The target is the putative diguanylate cyclase DgcT from Eubacteriales, or possibly one domain of it.

Target sequence: MAGTLRRKSSFLLLILDLDYFKRLNDTKGHPVGDLALKTIAHNLSTSVREYDIVARTGGDEFTVVLADLHFSAEAQQVVERMKSSLDLKQFDLDVSIGVAEFPAEGRNYEELYRLADQRLYVGKNTGKGKIIFN

Starting minibinder sequence: SELDELAKELRRLARESLAVGLPKDAVRILVLIYIVRYEGPPDDPEQLREIAEDMKVLIERLREAIRRARARQ

Predicted structure:
């Protein structure tokens, strides 16, 4: 199979937001919160492929692009394994994730981001710790 | 091609954006590059010109953002 350079490969845009991060800072101090962010960023980076993108885009927010994936059972398993690799329980944290698919669900970054962010918001308001694909 | 050269410059600027603490700009650029590669060059010369012009505008905006971020350091 050709890589993304060869063509017509969909990708997933993920917005991740740590649940209970303010509580961690409030109860254990900012140095512990900073350690948690560094640990999570490292684990996230090692759980994805070389062509995937990981960036910390906010205080407790990360953005991930998973190349060459479309919405499927395989994609769900990939995202679940990525979440499991973060080792959030050691910090009493969880993570909420909103997902959007290019090209099926948006034509540009702004549309994909808006949809992923909307799904993230729904997950956070319906109990947290959820991955929302559609 | 012109789109290939613009994409190379945008990828270079994305790496530089990460280095100067602009991760949101870097992600936006990398996503744009994926989209451009997915769609490929259009056959319509006007569409090709519009895409290239949009990429050039983004390059200029990103260069300015990087320059301002460095001046703060």
């Amino acid at each position: 199979m050709a890589g993304t350079l060869r063509r017509k490969s969909s990708f997933l845009l993920l917005i991740l937001d740590l649940d209970y991060f303010k509580r961690l800072n409030d109860t254990k101090g900012h140095p512990v919160g900073d350690l948690a962010l560094k640990t999570i960023a490292h684990n996230l980076s090692t759980s994805v492929r070389e062509y995937d993108i990981v960036a910390r885009t906010g205080g407790d927010e990360f953005t991930v692009v998973l190349a060459d994936l479309h919405f499927s059972a395989e994609a769900q398993q990939v995202v679940e394994r990525m979440k499991s690799s973060l080792d959030l329980k050691q910090f009493d944290l969880d993570v909420s994730i909103g997902v959007a698919e290019f090209p099926a669900e948006g034509r540009n970054y702004e549309e994909l981001y808006r949809l992923a962010d909307q799904r993230l918001y729904v997950g956070k308001n319906t109990g947290k710790g959820k991955i929302i694909f559609n | 091609s012109e789109l290939d050269e613009l994409a190379k410059e945008l990828r270079r600027l994305a790496r530089e954006s990460l280095a100067v603490g602009l991760p949101k700009d870097a992600v936006r650029i990398l996503v744009l590059i994926y989209i451009v590669r997915y769609e490929g060059p259009p056959d319509d010369p006007e569409q090709l010109r519009e895409i290239a012009e949009d990429m050039k505008v983004l390059i200029e905006r990103l260069r300015e953002a990087i320059r301002r971020a460095r001046a703060r350091q």

All structures and outcomes described here are computed predictions, and none has been checked by experiment.

Round 1 changes P to A at position 23, R to F at position 28 and P to G at position 41. Where these edits are made, the binder's predicted affinity drops, and they are not kept. In the binder's second helix, A23 retains the proline's contact with target T57 but loses target R56. F28 still lies against target Y109 but cannot form the arginine's salt bridge to target E110. Loop position 41 has no steady contact in either form. The binder also shifts, loosening its Y34, so the cost cannot be assigned to one edit.

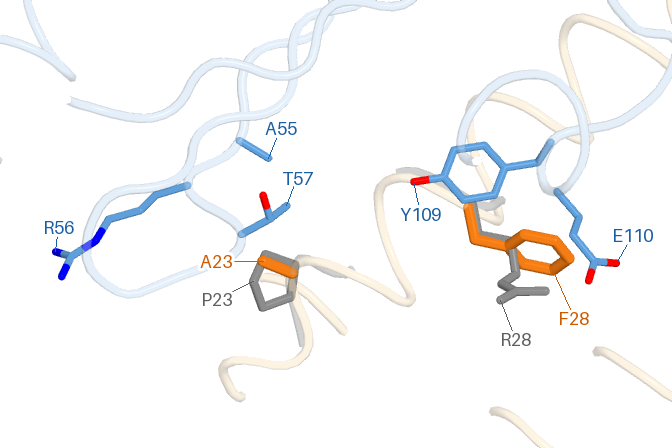
Binder edits P to A at position 23 and R to F at position 28, with old side chains gray, new ones orange, and target residues including R56, T57, Y109 and E110 blue. These views use one predicted model apiece and draw its polar contacts as dashes; the text follows the consensus of the predictions, so the two can differ.

Round 2 changes K to T at position 24, R to A at position 28 and Y to F at position 38. The predicted outcome is a strongly destabilized complex, and the starting design stays. Beforehand, binder K24 rests on target T57, R28 engages target Y109 and E110, and Y38 sits among target K8, S9, F102 and P103. The variant cannot be placed reliably on the target, so which of these contacts fail is unknown.

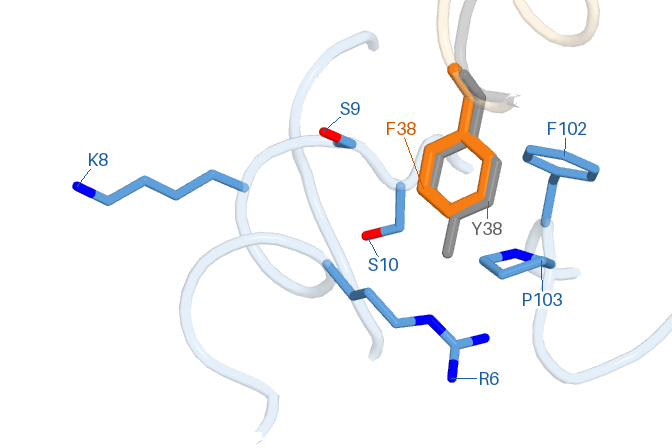
Y to F at binder position 38, with target K8, S9, F102 and P103.

Round 3 changes V to F at position 31, I to S at position 35 and Y to L at position 38. In simulations of the complex, this variant is predicted to bind less favorably than the best design so far. Binder F31 adds target F102, N108 and L112 to the valine's partners, F11 and Y109. However, the small, polar S35 gives up target F11 and N108, and L38 trades target K8 and P103 for S10 and F11. The binder moves, and its K24 leaves target T57. These losses may outweigh the wider reach of F31.

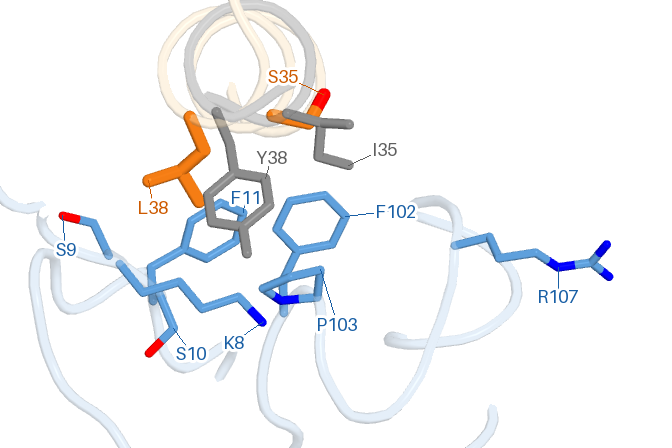
Y to L at binder position 38 and I to S at position 35, with target S9, F11, F102 and P103.

Round 4 changes K to S at position 24, L to R at position 30 and V to L at position 31; predicted target binding is greatly diminished. In the starting design, binder L30 lies on target I53 and V31 on target F11 and Y109. A charged arginine may suit this nonpolar surface poorly, but the variant has no dependable modelled placement with which to check that idea.

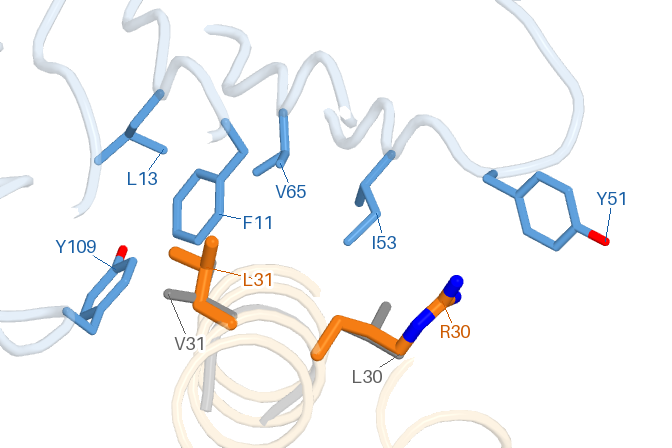
V to L at binder position 31 and L to R at position 30, with target F11, I53 and Y109.

Round 5 changes only K to S at position 24. With this edit, the binder's predicted affinity falls sharply. The lysine lies against target T57, whereas the short serine only grazes it, and binder Y34 also loses target I53. Side-chain length therefore appears to matter here. This edit alone could account for much of the loss in round 4, although that does not clear the other two.

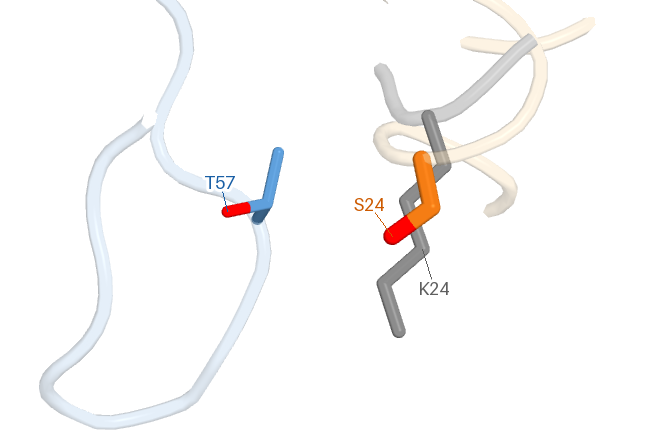
K to S at binder position 24, beside target T57.

Round 6 changes V to P at position 20. The computed outcome is a greatly stabilized complex, and this variant becomes the best design so far. The valine has no lasting contact, while the proline rests on target G58. The binder also repositions, so that R11 in its first helix lies against target Y51 and forms a salt bridge and a backbone hydrogen bond with target E50. Proline restricts the backbone and glycine allows a close approach, which together may favor a placement that brings the first helix into play.

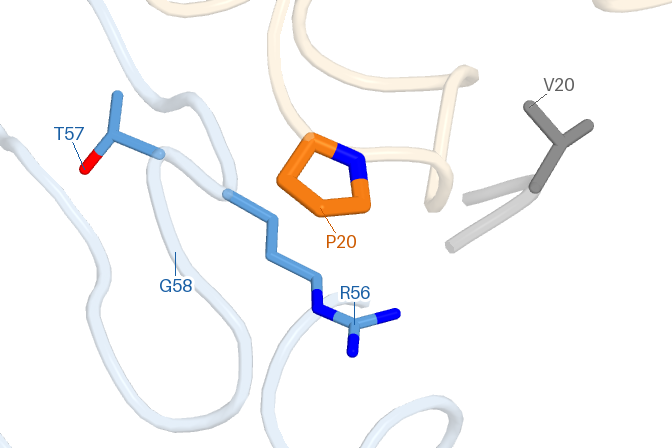
V to P at binder position 20, with the old binder laid onto the new pose beside target R56, T57 and G58.

Round 7 changes R to E at position 37. In the modelled complex, the variant is expected to bind less favorably than the best design so far and is set aside. The arginine only brushes target R7, and the glutamate gains a hydrogen bond to target Y51. Elsewhere, however, salt bridges disappear between binder R11 and target E50 and between binder R28 and target E110. The local gain apparently does not repay them.

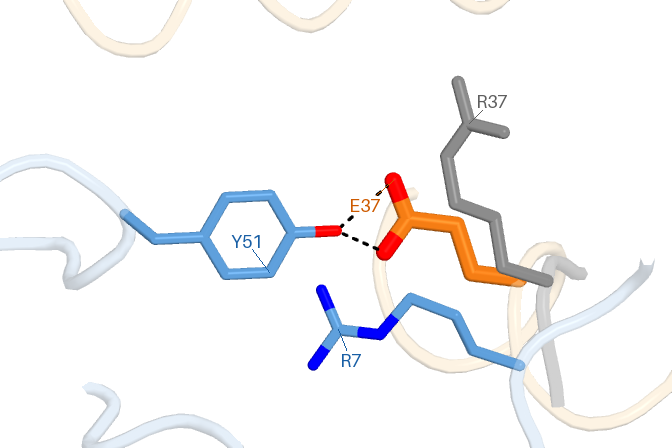
R to E at binder position 37, with target R7 and Y51.

Round 8 changes L to E at position 18, P to A at position 23 and Y to E at position 34; predicted target binding is enhanced, and all three edits are carried forward. Binder L18, in a loop, contacts target K38 and hydrogen-bonds through its backbone to target R56, whereas E18 only skims both. Position 23 remains in light contact with target A55, R56 and T57. E34 keeps target F11 but loses I53, V65 and a hydrogen bond to the Y51 backbone. These contacts, mostly losses, do not explain the gain. Attraction between E18 and the target's positive K38 and R56 is one possibility, but no variant isolates it.

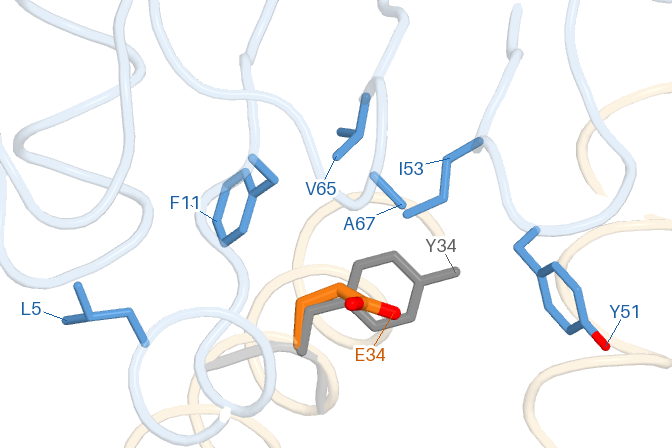
Y to E at binder position 34, with target F11, Y51, I53 and V65.

Round 9 changes K to R at position 8, E to I at position 34 and P to G at position 41. Where these edits are made, expected affinity declines steeply. Binder K8 forms a salt bridge with target E50 that R8 does not maintain here. I34 touches target F11 as the glutamate does, and position 41 still has no steady partner. Binder R11 moves its hydrogen bond from the backbone of target E50 to that of Y51, and binder V27 loses target T63.

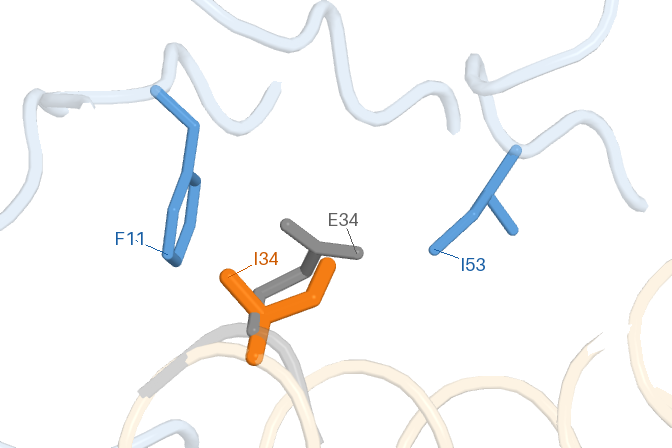
E to I at binder position 34, with target F11 and I53.

Round 10 changes K to R at position 8 alone. The predicted outcome is an essentially unchanged complex, and the lysine stays. This time the arginine preserves the salt bridge to target E50, suggesting that either positive side chain serves. The loss in round 9 thus probably arises from the other edits or from the combination.

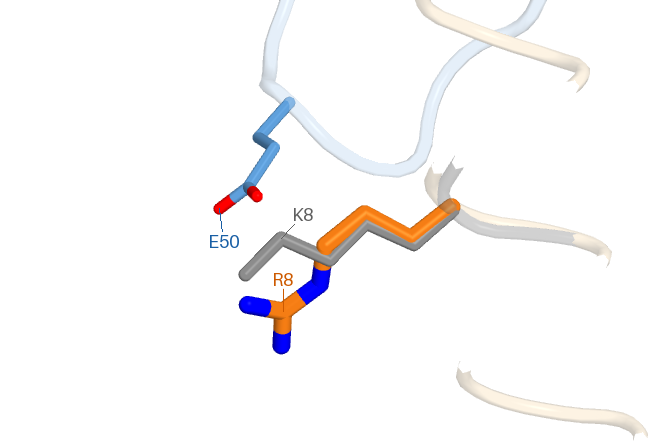
K to R at binder position 8, beside target E50.

Round 11 changes A to S at position 14, A to V at position 23 and V to E at position 27. In simulations, this variant is predicted to bind far less favorably than the best design so far. Binder S14 stays in faint contact with target V54, and V23 settles on target A55. E27 keeps the valine's contact with target T63, reaches Y109 and hydrogen-bonds to both. Meanwhile, binder P20 comes off target G58. That loss, or the cost of partly burying a charge at position 27, may outweigh the added bonds.

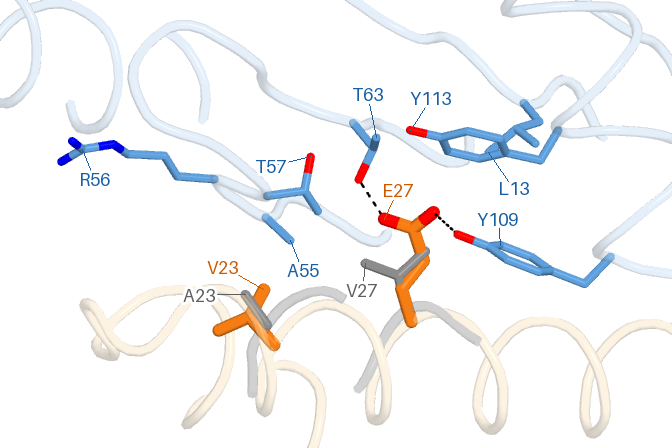
V to E at binder position 27 and A to V at position 23, with target A55, T63 and Y109.

Round 12 changes R to G at position 37; modelled target binding is roughly preserved, and the edit is not adopted. The arginine has no steady partner in the best design so far, and the glycine only brushes target R6, R7 and K8. This side chain seems to contribute little to the interface.

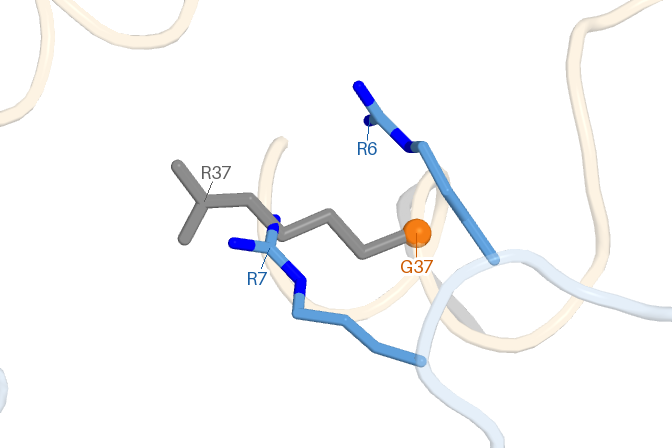
R to G at binder position 37, with target R6 and R7.

Round 13 changes K to R at position 24. With this edit, the binder's predicted affinity holds about level, so the lysine remains. The arginine keeps the contact with target T57 and adds a hydrogen bond to its backbone, without evident benefit. Together with the serine result, this suggests that the position needs a long side chain, perhaps also a positive one.

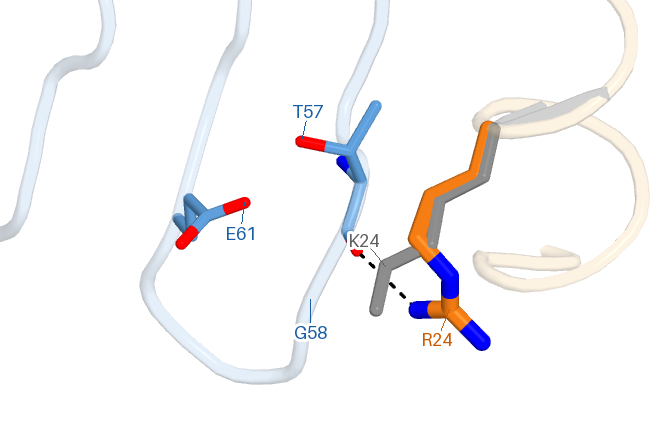
K to R at binder position 24, with target T57, G58 and E61.

Round 14 changes A to F at position 14. The computed outcome is a severely destabilized complex. The alanine, in the first helix, just reaches target V54 and A55. The phenylalanine makes fuller contact with A55, but binder R11 loses its hydrogen bond to the target E50 backbone. Binder R15 loses both its bond to the target D52 backbone and its contact with V54. The bulky ring probably keeps the helix from seating closely enough for these arginines.

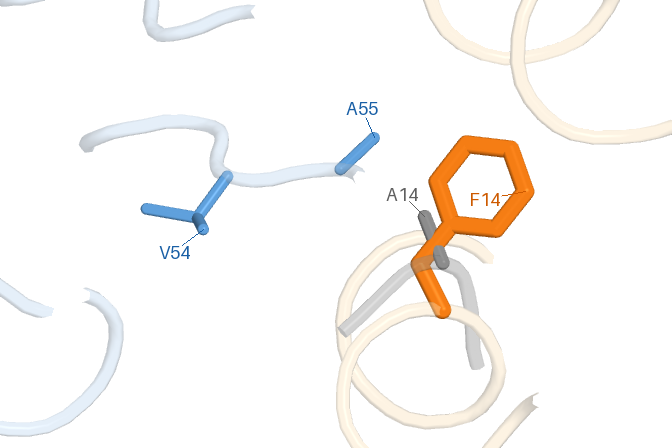
A to F at binder position 14, with target V54 and A55.

Round 15 changes I to V at position 29, R to G at position 37 and R to E at position 68. In the simulated complex, the variant is predicted to bind about as favorably as the best design so far and is not retained. Neither position 29 nor position 68, in the third helix, contacts the target steadily before or after, and G37 merely grazes target R6. Their peripheral roles fit the neutral result.

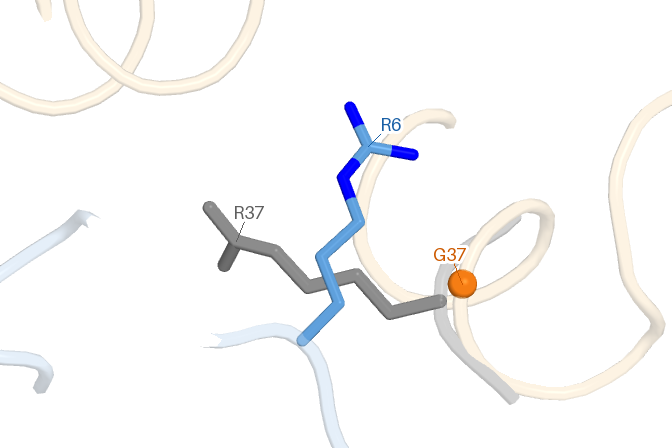
R to G at binder position 37, beside target R6.

Round 16 changes A to Y at position 14, P to S at position 20 and E to I at position 39; predicted target binding is much diminished. Binder Y14 lies on target I53 and A55 and hydrogen-bonds to the V54 backbone, while I39 meets target F102 more fully than the glutamate does. However, S20 loses the proline's hold on target T57 and G58. As with phenylalanine at position 14, binder R11 loses the target E50 backbone and R15 loses target V54. Rounds 6 and 14 make positions 20 and 14 the likely causes.

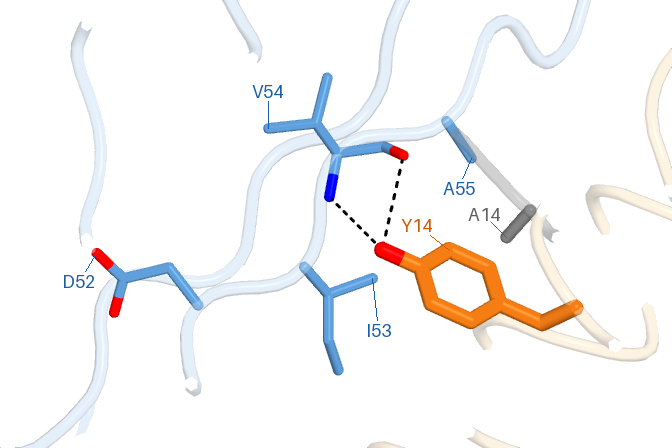
A to Y at binder position 14, with target I53, V54 and A55.

The best design overall comes from round 8 and is predicted to bind far better than the start, with a confidently modelled interface. It carries V to P at position 20, L to E at position 18, P to A at position 23 and Y to E at position 34.

Final minibinder sequence: SELDELAKELRRLARESEAPGLAKDAVRILVLIEIVRYEGPPDDPEQLREIAEDMKVLIERLREAIRRARARQ

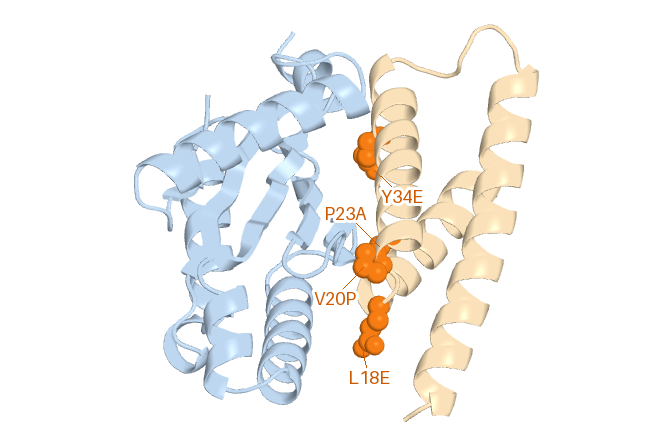
The whole final complex, with the target pale blue, the binder pale orange and side chains that differ from the start as orange spheres.

The predictions favor a binder that engages this target with two helices. On the second helix, they favor proline at position 20 against target T57 and G58, the clearest single gain, and a long lysine or arginine at position 24 against T57. A largely nonpolar face follows, with binder V27 on target T63, L30 on target I53, and V31, I35 and Y38 across target F11, Y109, F102 and P103. Binder R28 and E34 rest on target Y109 and F11, respectively. These positions from 27 onward are edited only in combinations, so their individual preferences are less certain, as are those for E18 and A23.

On the first helix, the predictions favor a positive residue at position 8 near target E50, and arginines at positions 11 and 15 that hydrogen-bond to the target backbone between S45 and D52. A small alanine at position 14 appears to leave them room. The predictions disfavor aromatic bulk at position 14, serine at position 24, glutamate at position 37 (where glycine is tolerated) and, more tentatively, charge at position 27 or 30. They give no reward for new local contacts that displace P20 or pry the first helix's arginines away from V54 and its neighbors on the target.